The starting design is a 64-residue, three-helix minibinder set against an N-acetyltransferase from the Alteromonas/Salinimonas group.

Target sequence: MILTIRPEQPADISPIREVVKQAFHHAEHTNQREHAIVDALREAKELYLSRVAERDGQMIGHIAVCRIHISHGHKGWFGIGPVSVIPEYQGKGGGSRLIQSTLEQLEESGAKGCVLVGDPAYYTRFGFEQVNSLTFSGIPQGYFLARSFGKGFPKGEVSYPAAFGSSDKAV

Starting binder sequence: MLKEEYLRVLDEFMELFPNFFGAAVAATEIERLERAGDTEKLDEFYRRRIEEFRREIAKLRAAQ

A model of the two together, with the target as the first chain:
Amino acid sequence: MILTIRPEQPADISPIREVVKQAFHHAEHTNQREHAIVDALREAKELYLSRVAERDGQMIGHIAVCRIHISHGHKGWFGIGPVSVIPEYQGKGGGSRLIQSTLEQLEESGAKGCVLVGDPAYYTRFGFEQVNSLTFSGIPQGYFLARSFGKGFPKGEVSYPAAFGSSDKAV
Amino acid sequence: MLKEEYLRVLDEFMELFPNFFGAAVAATEIERLERAGDTEKLDEFYRRRIEEFRREIAKLRAAQ
Repeated sequence: MILTIRPEQPADISPIREVVKQAFHHAEHTNQREHAIVDALREAKELYLSRVAERDGQMIGHIAVCRIHISHGHKGWFGIGPVSVIPEYQGKGGGSRLIQSTLEQLEESGAKGCVLVGDPAYYTRFGFEQVNSLTFSGIPQGYFLARSFGKGFPKGEVSYPAAFGSSDKAV
Repeated sequence: MLKEEYLRVLDEFMELFPNFFGAAVAATEIERLERAGDTEKLDEFYRRRIEEFRREIAKLRAAQ
């Protein structure tokens, strides 16, 4: 599958919202507010990167990167998520392309590393690992993963932007 | 306590549904409630979520 991956533009805001909705809609075990998280991050100016995947002019995927806070003031670390691919294209490499391209851009921009909440069986192929030095309270330790772009991992507790919490709903 | 039970139940849920992004959202809300010192709302959050996850785990296992 041939994809174009590019930055978000102003005209993409509504299409992105729809792609995120579709990606999480039939997963009945989600809170179905992932699109609201992206909107809230953008409104709060915490959306560091917002990138889309297109095929034949159709937007099929989206990835968000936010700033995070690590206790003791460590800088240069970012949070990845949500990663969204519409159902028709799930399991066909679109998510992997979004992740790999975004990691390359983060590294080129001078980021020290990034974190995510996700399936370790999937994300280890992208260099993510569970590390004891980084914690996100309220997440089972094995599902909070980090990747360093060079100098190892800081020690601390990670906090996501408050905009994440404003979107919490029942499972 | 309730947080430990919550984490055990969430871990079990994520074994069955490992791409549950809502975990990060819930963790951010937990942090807000902890910082506010609102132990009553925090306990209610944990009890509600534990029940919800137990129901979803039962559904997922019955579908296997």

The binder's first helix lies along the target's G138 to P140 loop and reaches Y143. Its second helix presents F21, A24, V25, A27 and T28 to a largely nonpolar surface, while its third touches the target's H29 and C-terminal tail. All structures and effects on binding described here are computed, not measured. Each candidate is compared with its parent, the best design so far, and every mutation is in the binder.

The first candidate combines N to R at position 19, A to Y at position 27 and E to Q at position 56. In the parent, N19 grazes target D119, A27 rests against target F136, G138 and I139, and E56 hydrogen-bonds to target H29. At first pass, the set seems to hurt predicted binding badly. No reliable pose emerges. Crowding by tyrosine is plausible, but the three effects cannot be separated.

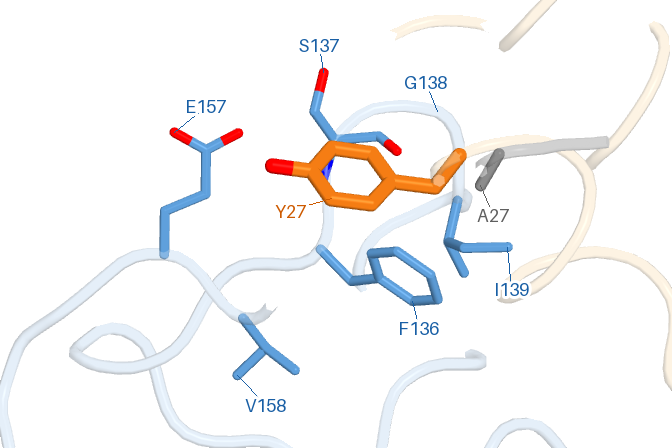
A to Y at position 27, overlaid on the parent's pose near target F136, G138 and I139, with the old side chain gray, the new one orange and target residues blue. In every panel, a dashed line is a polar contact in that particular model; the text goes by what most predictions agree on, which may be fewer bonds.

Next come L to F at position 10, F to L at position 21 and F to V at position 53. L10 touches target P140, F21 nestles among target E34, I37, G81, P82 and F164, and F53 meets target V171. Once these are introduced, the modelled interaction weakens sharply. The binder docks differently, with F10 near target H29 and L21 against target V117, F136, Y160 and F164. Losing the ring at position 21 may contribute.

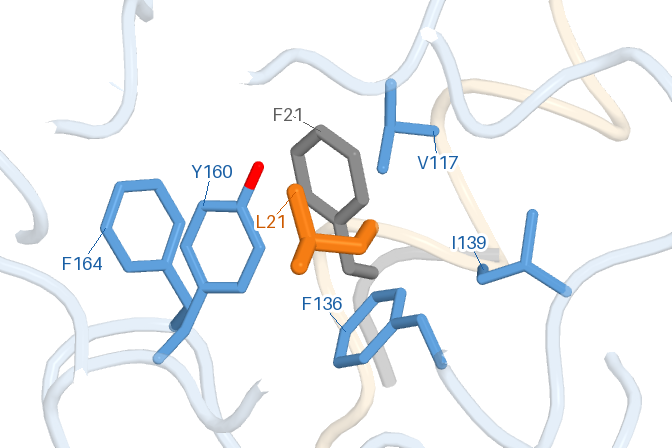
F to L at position 21, with the parent overlaid on the new pose, near target V117, F136, Y160 and F164.

Another candidate carries L to V at position 7, F to H at position 21 and I to K at position 30. L7 covers target G138 to P140, F21 occupies its pocket, and I30 brushes target G138. Engineered into the parent, the mutations greatly loosen predicted binding. The complex has no dependable pose. Histidine may be too polar for the pocket, though it is not tested alone.

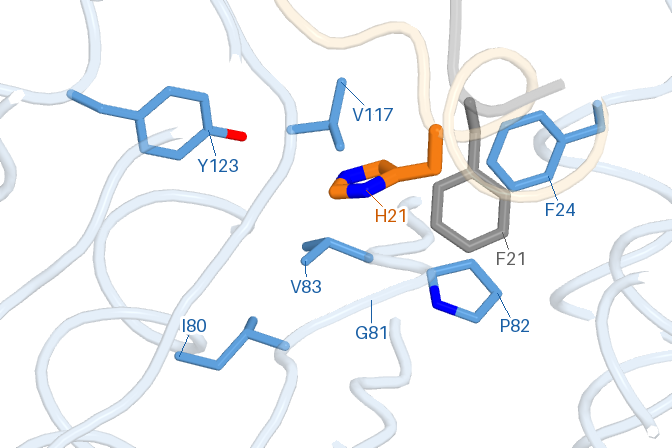
F to H at position 21, near target F24, G81, P82 and V117.

F to R at position 13 replaces a first-helix residue with no steady target contact. This variant's computed grip is looser than before. R13 only skims target E28, and despite gains elsewhere, M14 leaves target P140 and P18 leaves target D119. The phenylalanine may help hold the binder in shape.

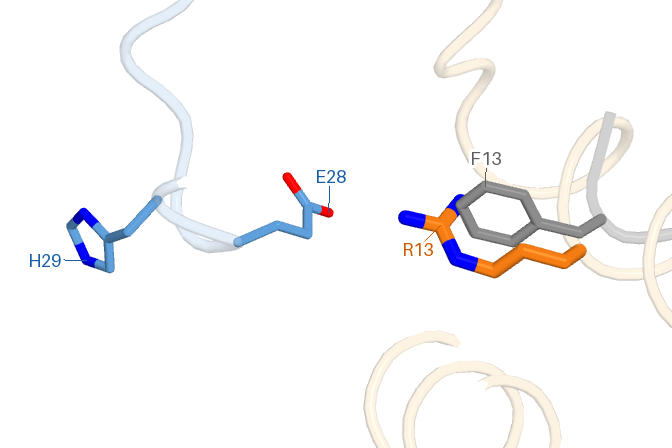
F to R at position 13, near target E28 and H29.

A to G at position 27 removes the methyl group facing target F136, G138 and I139. Bearing this substitution, the binder is predicted to bind far less strongly. No convincing pose remains. Glycine both gives up nonpolar contact and tends to destabilize helices, and either could matter here.

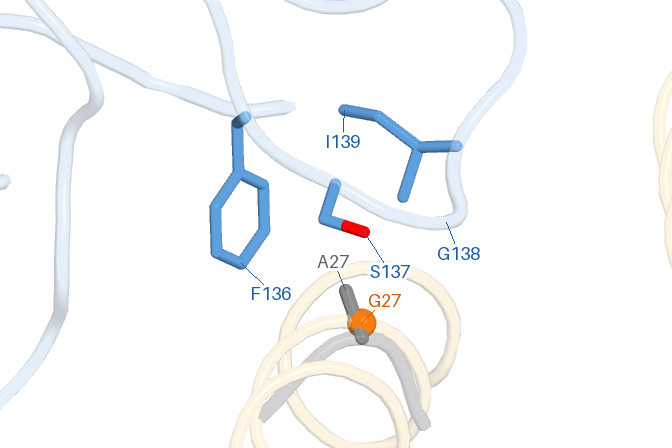
A to G at position 27, beside target F136 to I139.

K to R at position 59 alters a third-helix residue that makes no consistent contact. The swap appears binding-neutral in the prediction, and the parent stays. R59 reaches target H29 and N19 hydrogen-bonds to the backbone of target D119, but E56 loses its hydrogen bond to target H29. The changes may offset one another.

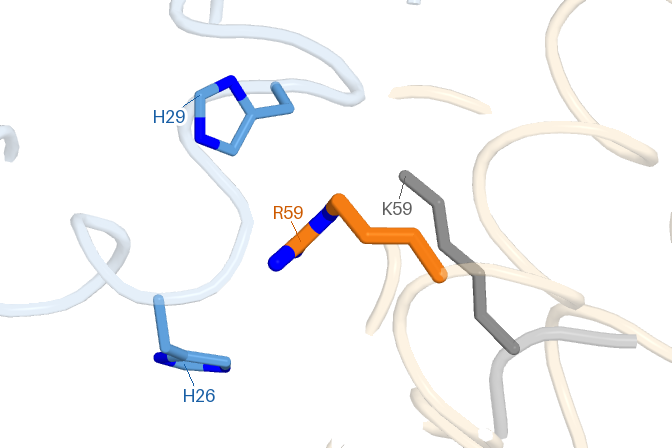
K to R at position 59, near target H26 and H29.

Y to L at position 6 changes a first-helix residue that only brushes target G138. With leucine in place, the predicted interaction weakens drastically. No trustworthy pose is found. So faint a contact does not explain the loss; the tyrosine may support the binder's own fold.

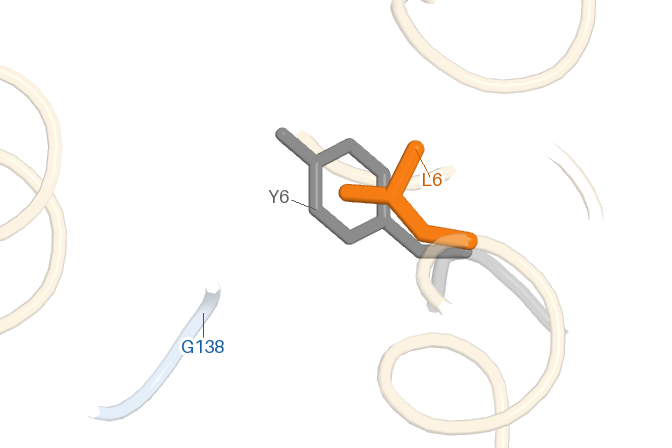
Y to L at position 6, overlaid on the parent's pose near target G138.

L to Y at position 10, D to F at position 11 and F to I at position 21 come together. L10 and D11 both touch target P140, and F21 sits in the pocket by target P82. Built into the parent, they loosen modelled binding severely. The pose shifts: F11 still meets target P140, but Y10 makes no steady contact and I21 misses target I37. Every replacement of F21 has accompanied a large predicted loss, though always alongside other mutations.

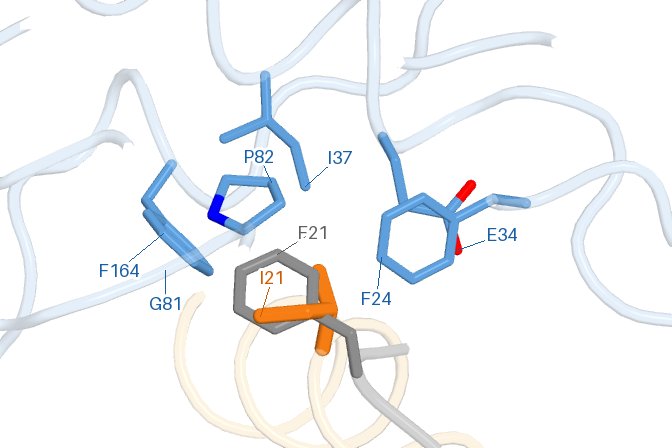
F to I at position 21, near target E34, I37, G81, P82 and F164.

The next candidate has E to P at position 15, P to I at position 18 and A to S at position 24. E15 makes a backbone hydrogen bond with target Y143, P18 touches target D119, and A24 touches target V117. Its predicted grip is much looser than the parent's. P15 contacts target Y143 without the hydrogen bond, I18 has no steady partner, and S24 meets target V117 and F164. Proline may distort the first helix, or serine's hydroxyl may suit its nonpolar neighbors poorly.

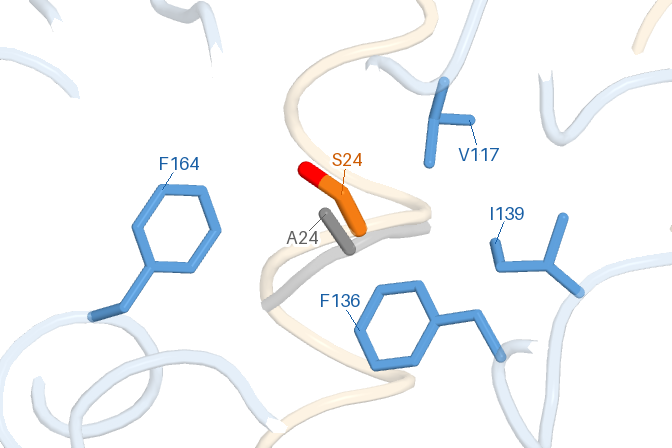
A to S at position 24, near target V117, F136, I139 and F164.

D to A at position 11 changes a side chain lying against target P140. So substituted, the binder is expected to bind more strongly, and it becomes the parent. A11 keeps the contact, N19 hydrogen-bonds to the backbone of target D119, and R48 reaches target A170. A small, helix-favoring methyl group probably suits the proline ring better than a carboxylate, which is costly to shield from water.

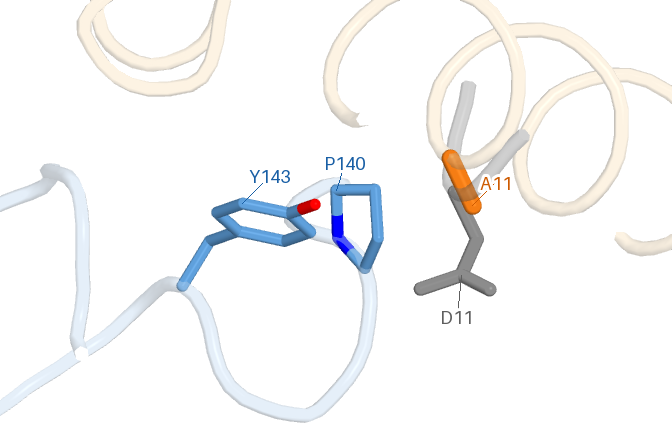
D to A at position 11, near target P140 and Y143.

F to Y at position 17 adds a hydroxyl to a loop residue with no steady contact in this parent. Predicted binding seems unaffected, and the mutation is not kept. Y17 touches and hydrogen-bonds to target H26, but P18 and N19 lose their hydrogen bonds to the backbone of target D119. The loop apparently trades one attachment for another.

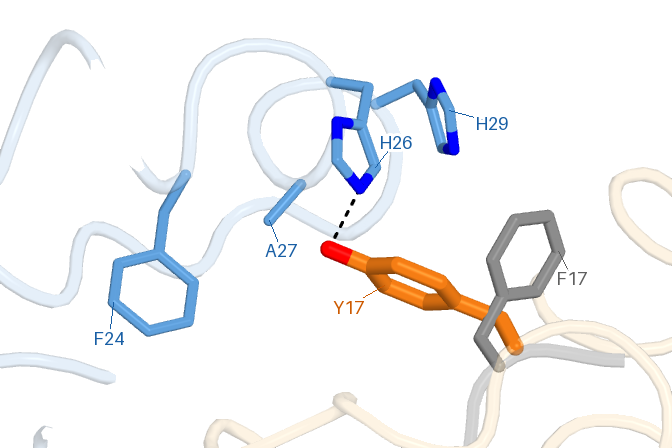
F to Y at position 17, near target H26 and H29.

A to M at position 27 puts a long side chain where alanine meets target F136, G138 and I139. Once it is introduced, the computed interaction weakens greatly. M27 reaches target F136, S137, I139 and Y160 but leaves G138. Taken with the glycine result, this suggests a space fitted closely to a methyl group.

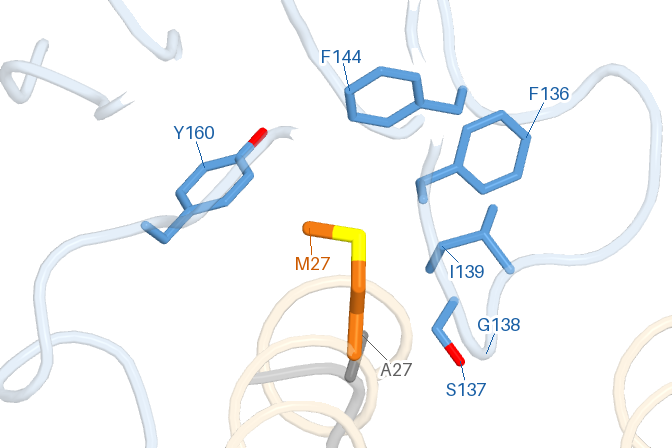
A to M at position 27, near target F136, S137, I139 and Y160.

E to Q at position 31 removes the charge from a second-helix residue hydrogen-bonded to target S159. Engineered into the parent, the mutation tightens predicted binding and is carried forward. Q31 keeps that bond and adds others to target E157 and the backbone of V158, while binder R35 forms a salt bridge with target E157 and a hydrogen bond to S159. The likely reason is that an amide can donate hydrogen bonds beside an acid that would repel glutamate.

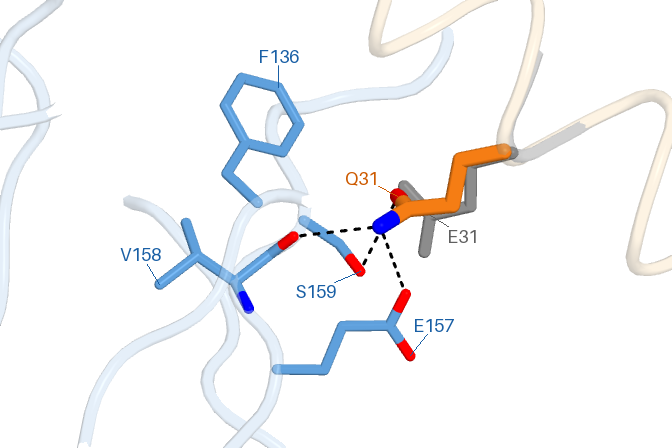
E to Q at position 31, near target F136, E157, V158 and S159.

Then come L to I at position 7, P to A at position 18 and I to E at position 30. L7 covers target G138 to P140, P18 touches target D119 and shares a backbone hydrogen bond with it, and I30 grazes target G138. The variant's modelled grip is far looser than before. It has no reliable pose. The earlier candidate altering positions 7 and 30 fared similarly, which casts suspicion on both without singling out either.

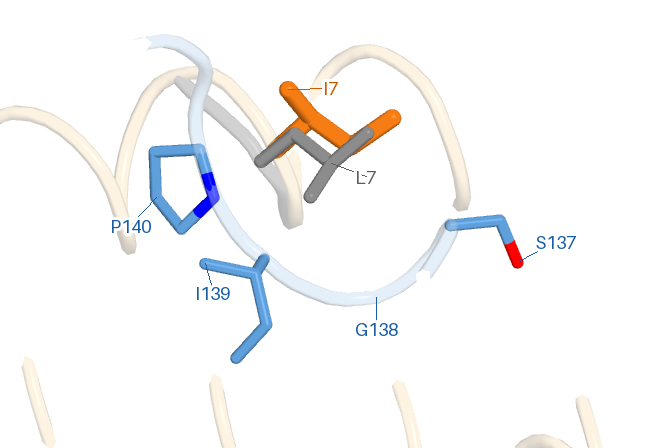
L to I at position 7, overlaid on the parent's pose near target S137 to P140.

M to L at position 14, E to S at position 15 and P to D at position 18 reshape the end of the first helix and the following loop. M14 touches target P140 and Y143, E15 grazes Y143, and P18 lies against target D119. Bearing all three, the binder is predicted to bind more strongly and becomes the parent. The pose shifts: L14 rests on target Y143, S15 makes a backbone hydrogen bond with it, and D18 has no steady contact. F20 settles onto target V117 and G118, and N19 bonds to the backbone of target H29, although the Q31 bond to target S159 and the R35 salt bridge disappear. The new seating may explain the gain, but no single mutation can be credited.

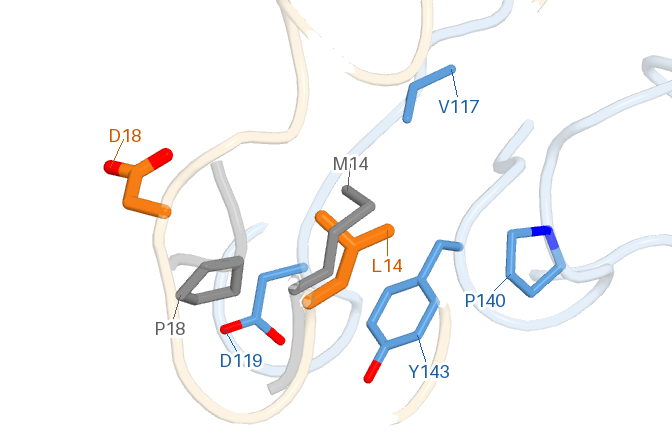
M to L at position 14 and P to D at position 18, near target V117, D119, P140 and Y143.

N to T at position 19 changes the loop residue now hydrogen-bonded to the backbone of target H29. The mutation looks neutral for predicted binding and is set aside. T19 leans on the histidine without that bond, which therefore seems dispensable.

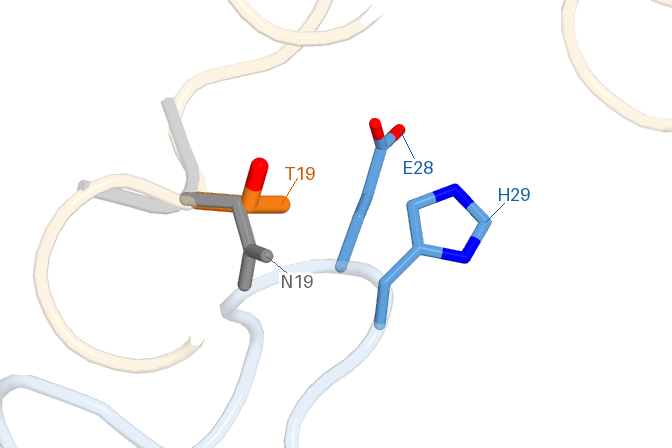
N to T at position 19, near target E28 and H29.

E to Q at position 56, now on its own, neutralizes a residue resting against target H29. The modelled interaction persists essentially unaltered, so the parent stands. Q56 makes the same contact, suggesting that charge matters little here.

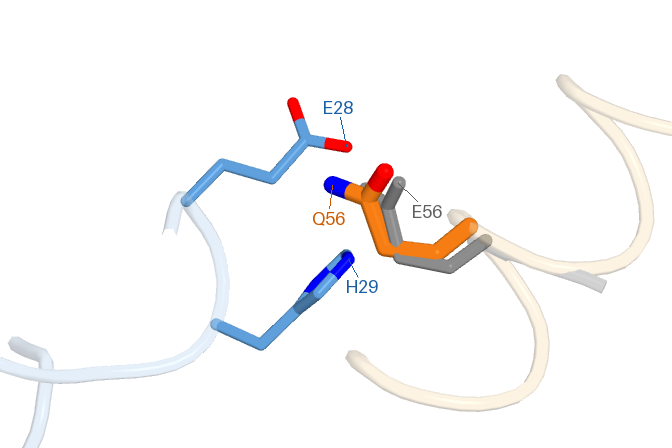
E to Q at position 56, near target E28 and H29.

A to I at position 27 is joined by E to D at position 29 and E to K at position 56. A27 faces target F136, G138 and I139, E29 lies near the like-charged target D168, and E56 touches target H29. Together they loosen predicted binding a great deal, and none is kept. The pose shifts, and although D29 hydrogen-bonds to target S166, I27 misses target G138, K56 has no steady contact, and K3 and S15 lose their hydrogen bonds. Excess bulk at position 27 would fit the methionine result, but is not isolated here.

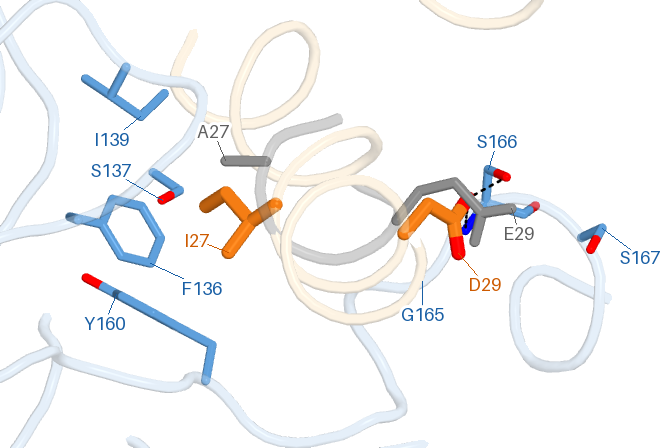
A to I at position 27 and E to D at position 29, near target F136, I139, Y160 and S166.

The best design overall carries D to A at position 11, M to L at position 14, E to S at position 15, P to D at position 18 and E to Q at position 31. It is predicted to bind far better than the start, with a confidently modelled interface.

Final binder sequence: MLKEEYLRVLAEFLSLFDNFFGAAVAATEIQRLERAGDTEKLDEFYRRRIEEFRREIAKLRAAQ

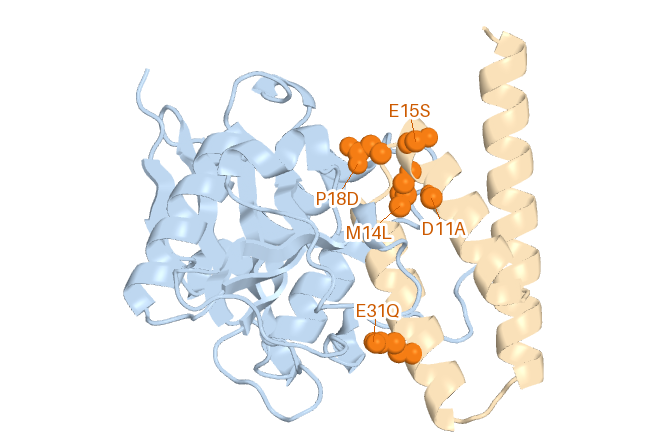
The final complex, with the target pale blue, the binder pale orange and side chains that differ from the start as orange spheres.

For this target, the predictions favor a nonpolar second-helix face. Binder F21 fills the pocket by target I37, G81, P82 and F164, flanked by F20, A24, V25 and T28; phenylalanine is the safest choice there, though the evidence comes from combined mutations. Position 27 calls for alanine against target F136, G138 and I139. Along the first helix, L7, L10 and a small, uncharged A11 cover target P140, while L14 and S15 meet target Y143. At the polar edge, a neutral hydrogen-bond donor at position 31 suits target E157.

The predictions argue against enlarging or shrinking A27, placing acids at positions 11 and 31, and replacing Y6 or F13 merely because they make little contact. Positions 17, 19, 56 and 59, near target H29, tolerate conservative changes, but new contacts there bring no clear predicted gain.